Interviewer: The target is an ADF-H domain-containing protein from Nocardia, with this sequence: MHLSLDSAHGELDDFLADRVPNRYVRLRLRDEHTISPMDDGVAASFDDLLDDLPEAEACWVLVHFGYADSDGDRIIEPVILSWAPPAMRGSAGAQLVLGARDIALRLTEPVPQILLTRRMSHQDVAQFLRSRH

The starting minibinder is: MIEALKEIYREWKAVEGEQSDEARQMVRTALQRVKNAKTEAEQTENAGDAIFVIGIHLVEYRMSN

The two are predicted to dock like this:
Amino acid sequence: MHLSLDSAHGELDDFLADRVPNRYVRLRLRDEHTISPMDDGVAASFDDLLDDLPEAEACWVLVHFGYADSDGDRIIEPVILSWAPPAMRGSAGAQLVLGARDIALRLTEPVPQILLTRRMSHQDVAQFLRSRH
Amino acid sequence: MIEALKEIYREWKAVEGEQSDEARQMVRTALQRVKNAKTEAEQTENAGDAIFVIGIHLVEYRMSN
Repeated sequence: MHLSLDSAHGELDDFLADRVPNRYVRLRLRDEHTISPMDDGVAASFDDLLDDLPEAEACWVLVHFGYADSDGDRIIEPVILSWAPPAMRGSAGAQLVLGARDIALRLTEPVPQILLTRRMSHQDVAQFLRSRH
Repeated sequence: MIEALKEIYREWKAVEGEQSDEARQMVRTALQRVKNAKTEAEQTENAGDAIFVIGIHLVEYRMSN
């Protein structure tokens, strides 16, 4: 099963071209076949970006995540965050998982995927990304 | 839905041996519910649940390794 990104290509291209910390694009299921943009911008902080996650609606957030790696060097890297609100089930859960994979394939570089089943802090995400080194 | 499940299950099998007993049991349980479904609608719903369960553990595997 593949979800259409036809309505999001411009936003995805703009996102990859604008490598500024906390630059983001939020995407949602428009219908059972289509992923479309909700909004985009530059958040004041990563934690503010996550505070705005819908309580009852799944979505994806692409964000340029800024952190210090284990050597203390500053890194900005794009990540795909998949938000699974509580009680997610069935086709919606599948579409969240499969849609993240379709988004990753559309991007012209490898981008880490993080599945959020609860709100995570900037430190939590940074620790996860550091653990990959 | 069933075809999508088969595709992600193939990925699961590749890393299944490195997963916890709990993760393997959760996936087995989800797959059994697909097999036990009595209607096409139930089968589709249960296949979606199985995809989600597998997806969680594939992401957590990558985050842990």

Designer: All structures and outcomes here are computed predictions, not measurements, and real binding may differ.

Interviewer: Does the I8V, E11Q mutant retain less affinity than the starting design?

Designer: Yes, it is predicted to retain far less. In the binder's first helix, E11 forms a salt bridge with target R101, while I8 grazes target V97 and R101. The mutant cannot be placed reliably on the target. Losing the charge pair is a plausible cause, but the shorter side chain at position 8 may also matter.

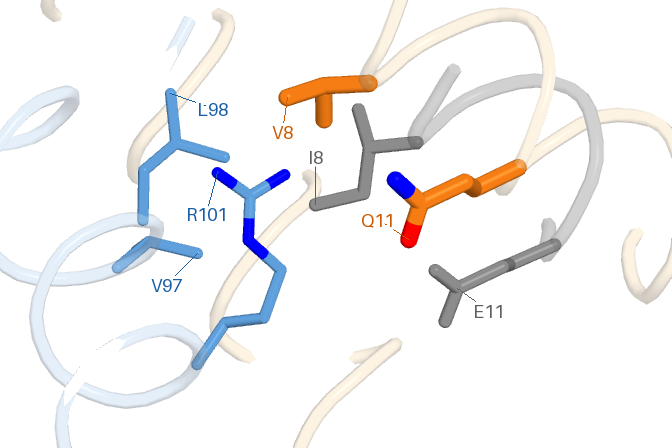
Binder swaps I8V and E11Q are shown with old side chains in gray, new ones in orange, and target V97, L98 and R101 in blue. Throughout, dashed lines are the polar contacts of just the one model drawn; the text counts only contacts that most of the models share.

Interviewer: Is V59Q with R62E a gain, a loss or neutral for binding?

Designer: A predicted gain, so this mutant becomes the parent sequence. Both old residues, on the third helix, only brush target Q113. Q59 now lies against target I114 and L115 and hydrogen-bonds to the L115 backbone, which valine's side chain cannot do. E62 forms a salt bridge with target R132, a residue that arginine would tend to repel. Either swap could be responsible.

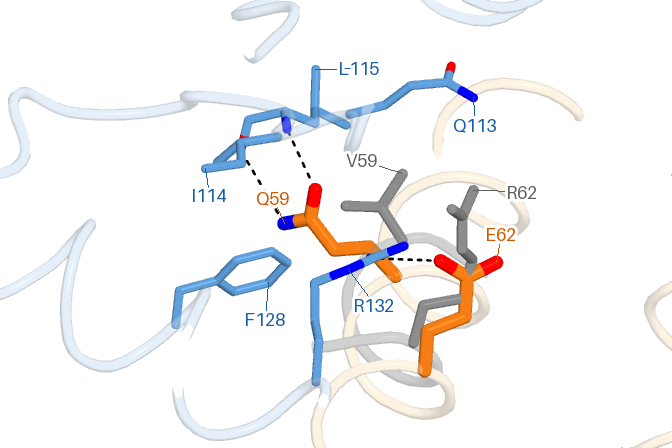
Binder swaps V59Q and R62E are shown with target Q113, I114, L115, F128 and R132.

Interviewer: Is the G55S mutant a stronger binder?

Designer: Yes, it is modelled as stronger, and the swap carries forward. Glycine in the third helix hardly reaches target V97, whereas serine rests against it, probably filling a small gap. Other contacts shift too: binder A4 meets target L98 and binder M63 meets target M120, while binder I8 and I51 ease away from target R101 and L98, respectively.

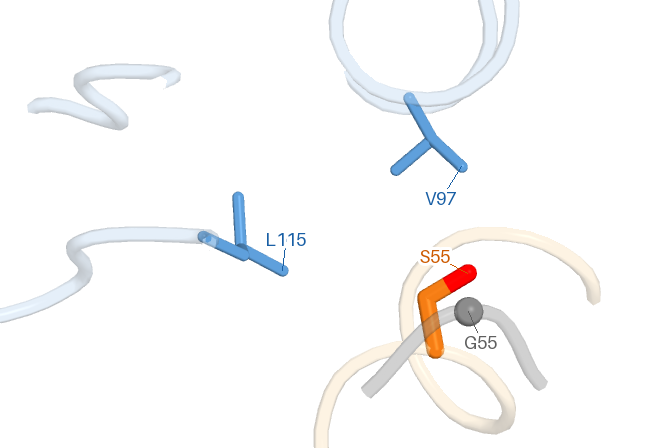
Binder swap G55S is shown with target V97 and L115.

Interviewer: Give me a call on I8R with E45A: keep, cut or indifferent?

Designer: Cut; predicted binding worsens sharply. E45, on the third helix, hydrogen-bonds to both the side chain and backbone of target S91, and alanine loses those bonds. R8 puts a positive charge beside target R101, whose salt bridge with binder E11 disappears. Repulsion and lost hydrogen bonding may both contribute.

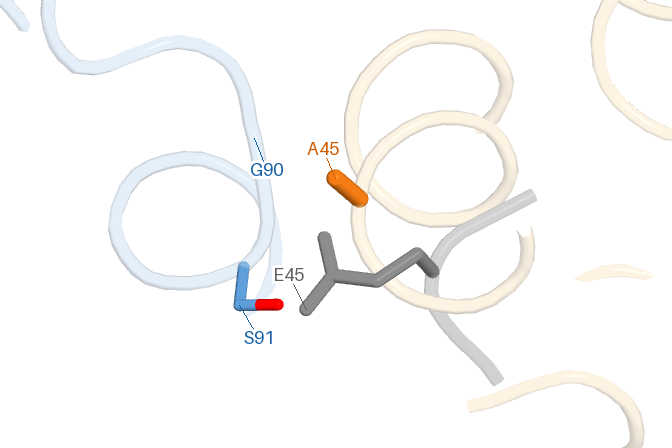
Binder swap E45A is shown with target G90 and S91.

Interviewer: Does E45Y with G48Q weaken binding?

Designer: Yes, it is expected to weaken it greatly, and no dependable bound arrangement emerges. Tyrosine replaces the carboxylate that holds target S91. Binder G48 sits just within reach of target G90, S91 and A94, so glutamine might crowd that spot.

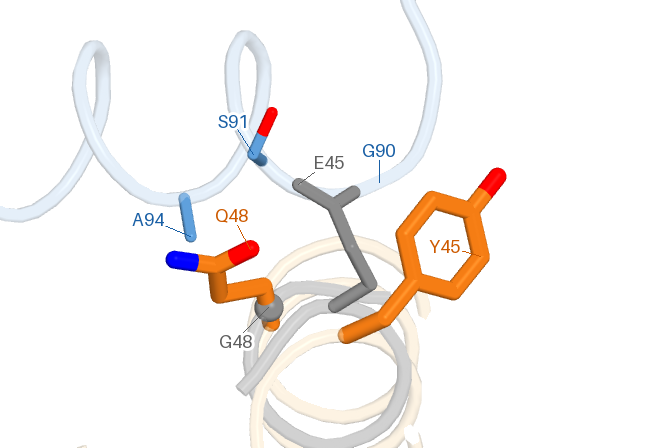
Binder swaps E45Y and G48Q are shown with target G90, S91 and A94.

Interviewer: Is the M1I, E45D mutant a stronger binder than the parent sequence?

Designer: No, it is computed to be much weaker. At the binder's N-terminus, isoleucine touches target S91 and A94 as methionine does. D45 keeps the negative charge but loses the hydrogen bonds to target S91. That suggests glutamate's extra reach matters, though M1I could share the blame.

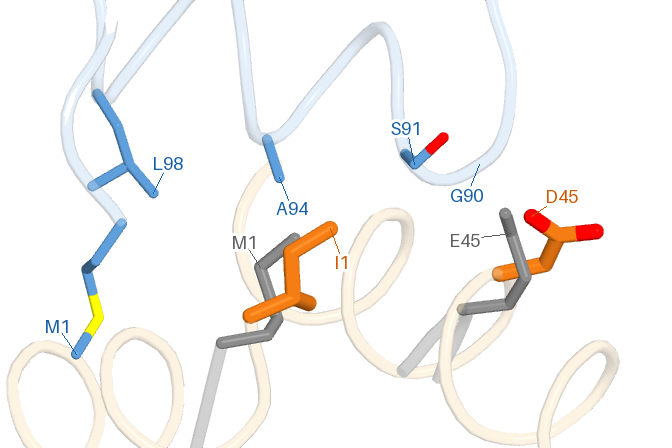
Binder swaps M1I and E45D are shown with target M1, G90, S91, A94 and L98.

Interviewer: Does the E45N, M63I mutant retain less affinity than the parent sequence?

Designer: Yes, its predicted affinity is lower. N45 only skims target G90 and S91, without glutamate's hydrogen bonds. Near the end of the third helix, the flexible M63 spans target M120 and F128, while the shorter, branched isoleucine reaches only F128. Either loss could account for the drop.

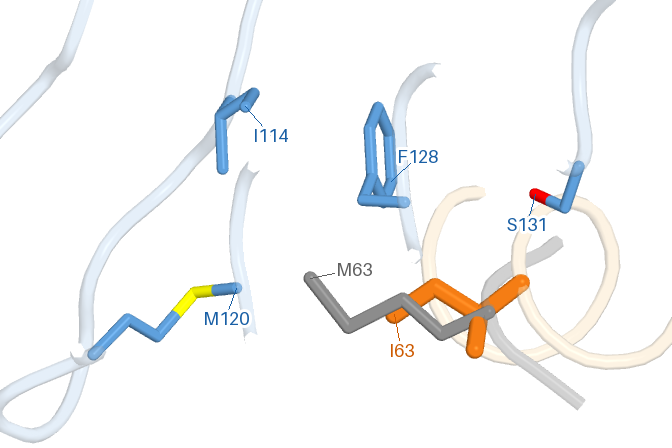
Binder swap M63I is shown with target I114, M120, F128 and S131.

Interviewer: How would you label E11D with I56M: gain, loss or neutral?

Designer: A large predicted loss. The shorter D11 drops the salt bridge to target R101, although binder E7 picks one up. On the third helix, M56 keeps isoleucine's contact with target T117 and adds L115. These new contacts do not rescue the mutant, perhaps because the position of the acid facing R101 matters.

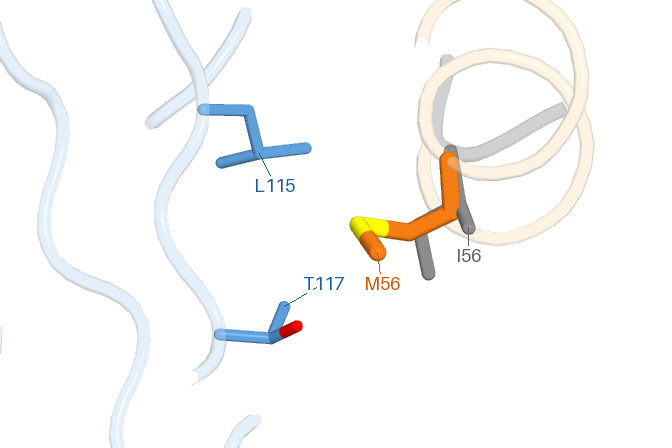
Binder swap I56M is shown with target L115 and T117.

Interviewer: Is the A4D, S55A mutant a stronger binder?

Designer: Yes, stronger by prediction, and it becomes the parent sequence. D4, on the first helix, lies against target L98 as alanine does, and A55 keeps serine's contact with target V97. Elsewhere, binder I8 settles against target R101 and binder F52 against V97. Alanine may suit that nonpolar valine better than serine does, but neither swap is tested alone.

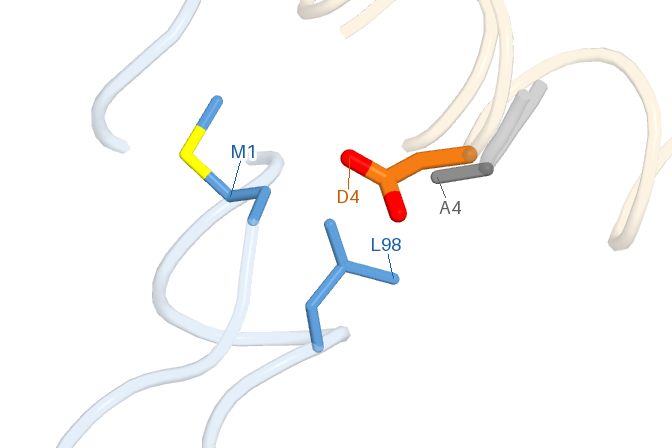
Binder swap A4D is shown with target M1 and L98.

Interviewer: What is your call on H57L with Y61L: keep, cut or indifferent?

Designer: Keep; modelled binding improves, and both leucines join the parent sequence. Neither third-helix position holds a lasting contact with the target before or after, so contacts do not explain the gain. Leucine favors helices and might steady the binder's own fold.

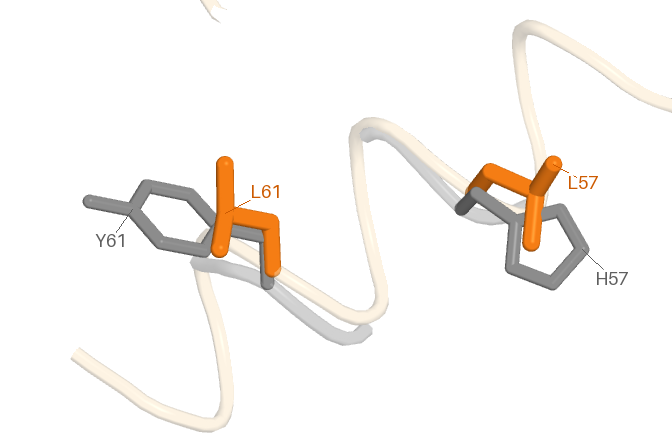
Binder swaps H57L and Y61L are shown, with no target residue near enough to draw.

Interviewer: Does R33F weaken binding?

Designer: Yes, it is predicted to. Neither arginine nor phenylalanine at this second-helix position engages the target consistently in this background. Binder I8 loses its contact with target R101, while binder E45 gains packing against target S91. Those indirect shifts offer no clear explanation.

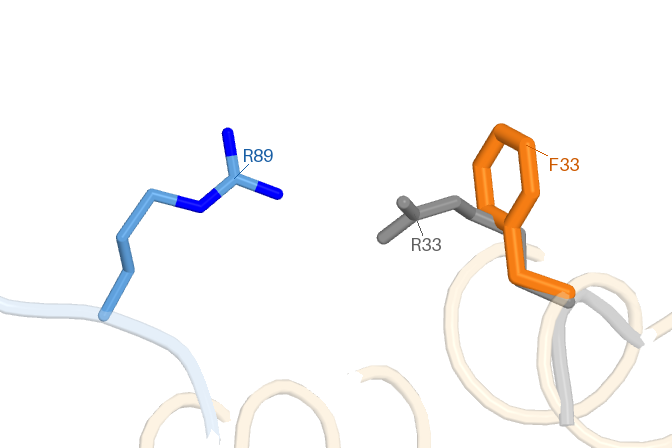
Binder swap R33F is shown with target R89.

Interviewer: Does the F52N, E62Q mutant bind more strongly than the parent sequence?

Designer: No, its expected binding is far weaker. The F52 ring, on the third helix, nestles among target A84, M88, G93, V97 and L115. Asparagine retains only G93 of those, adding hydrogen bonds to the backbone of target G90 and A94. Q62 still touches target F128 and R132, and its backbone bonds to target S131, but the salt bridge is gone. The new bonds seem a poor trade for nonpolar burial and a charge pair.

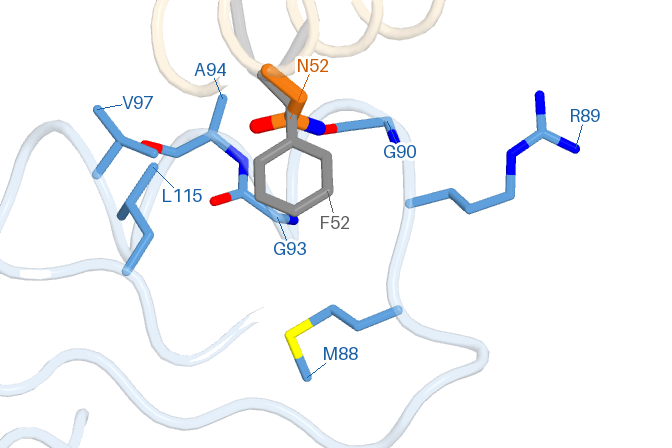
Binder swap F52N is shown with target M88, R89, G90, G93, A94, V97 and L115.

Interviewer: Does the E45S, A55I mutant hold less affinity than the parent sequence?

Designer: Yes, it is computed to hold less. S45 lacks glutamate's hydrogen bonds to target S91. I55 still meets target V97, but binder I51 leaves V97 and binder I8 leaves target R101, both now touching target L98. The bulkier side chain may nudge the interface, though its effect cannot be separated from that of E45S.

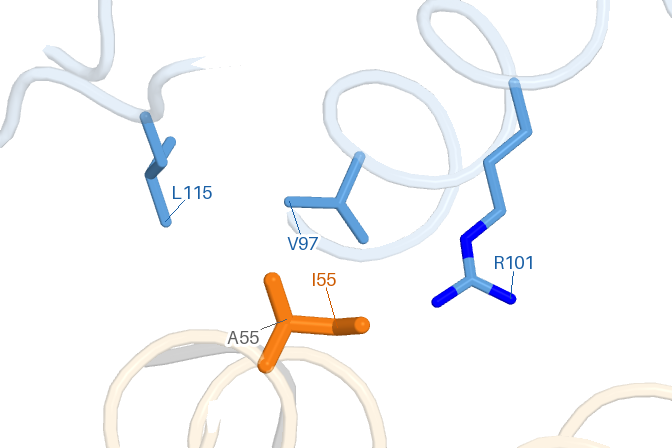
Binder swap A55I is shown with target V97, R101 and L115.

Interviewer: Label R28K for binding: gain, loss or neutral?

Designer: Neutral in the prediction, so the parent sequence keeps R28. This second-helix position has no persistent target contact with either residue, and the swap preserves the positive charge, which probably explains why so little changes.

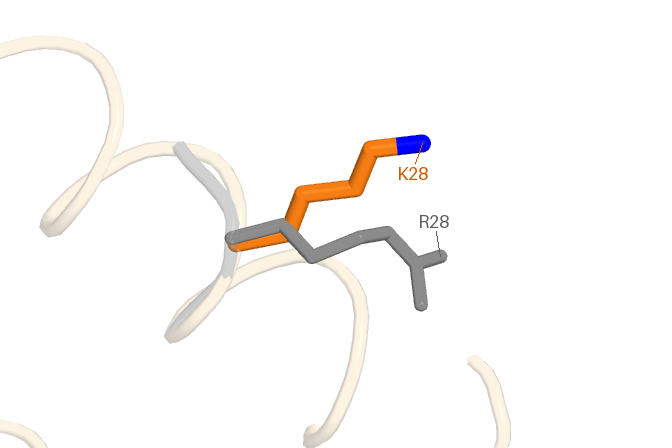
Binder swap R28K is shown, with no target residue near enough to draw.

Interviewer: Is the I51Y, E62L mutant a stronger binder?

Designer: No, it is modelled as a far weaker one. On the third helix, Y51 keeps isoleucine's contacts with target A94 and V97 and adds L98. However, binder D4 lets go of target M1, and binder I8 of target R101. L62 loses the salt bridge to target R132 and only grazes F128. Tyrosine may displace the first helix, compounding the lost charge pair.

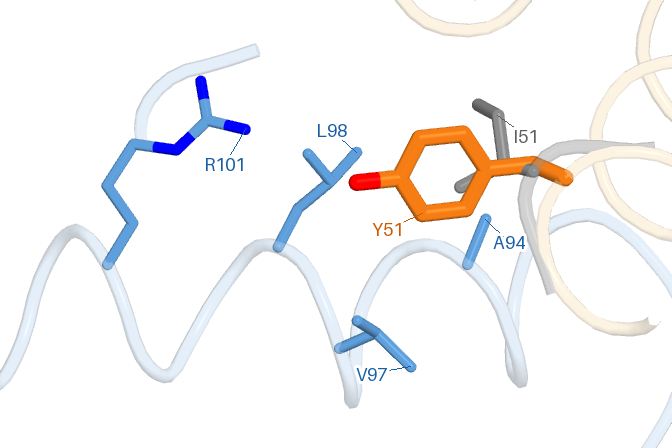
Binder swap I51Y is shown with target A94, V97, L98 and R101.

Interviewer: And D4N with E62N: keep, cut or indifferent?

Designer: Cut; predicted binding worsens. N4 keeps aspartate's hydrogen bond to the backbone of target M1 and its contact with target L98, but no longer packs against M1. N62 gives up the salt bridge to target R132 and most of its contact with F128. That looks like the larger disruption, though both swaps remove a negative charge.

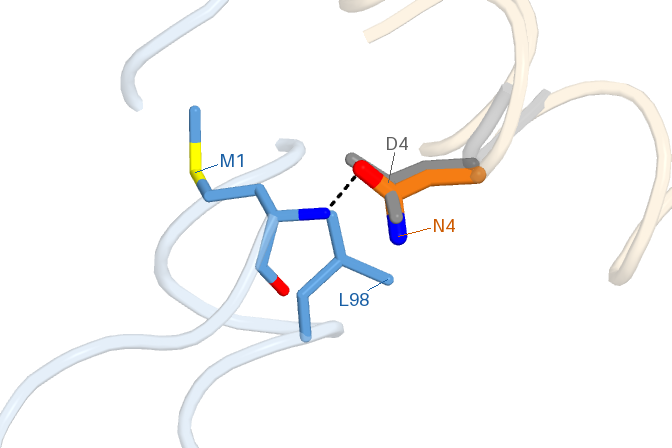
Binder swap D4N is shown with target M1 and L98.

Interviewer: Which design comes out best overall?

Designer: The one carrying A4D, G55A by way of serine, H57L, V59Q, Y61L and R62E. It is predicted to bind far better than the start, with a confidently modelled interface. Its sequence is: MIEDLKEIYREWKAVEGEQSDEARQMVRTALQRVKNAKTEAEQTENAGDAIFVIAILLQELEMSN

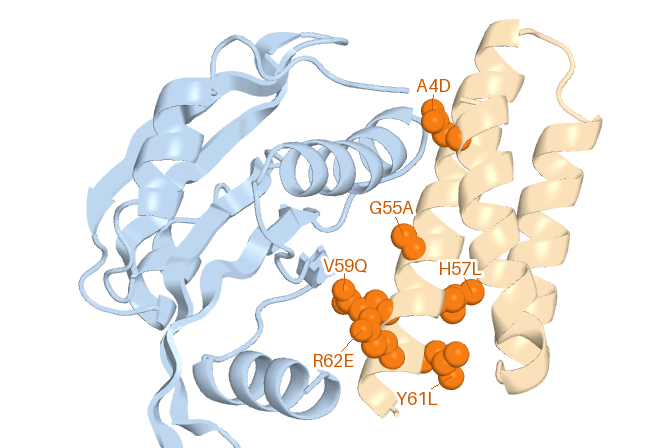
The whole final complex is shown with the target in pale blue, the binder in pale orange, and side chains that differ from the start as orange spheres.

Interviewer: What does this target want from a binder?

Designer: The predictions favor a nonpolar center on the binder's third helix: aromatic F52 in the patch around target M88, V97 and L115, I51 against target A94 and V97, and a small side chain at 55. Further along, binder I56 meets target T117, Q59 offers an amide to the backbone of target L115, and M63 spans target M120 and F128.

Around that center, they favor long acidic side chains on the binder: E11 for target R101, E45 for target S91 and E62 for target R132. Every mutant that replaces one of these glutamates fares worse, even with aspartate, although each also carries another swap. Binder D4 adds a hydrogen bond to target M1, and binder D49 pairs with target R89. Away from direct contact, the predictions prefer leucines at 57 and 61 together, and arginine over phenylalanine at 33.

With the same caution about paired swaps, they argue against shortening or neutralizing those glutamates, placing a positive charge beside target R101, making binder position 52 small and polar, or adding bulk at binder positions 48, 51 and 55.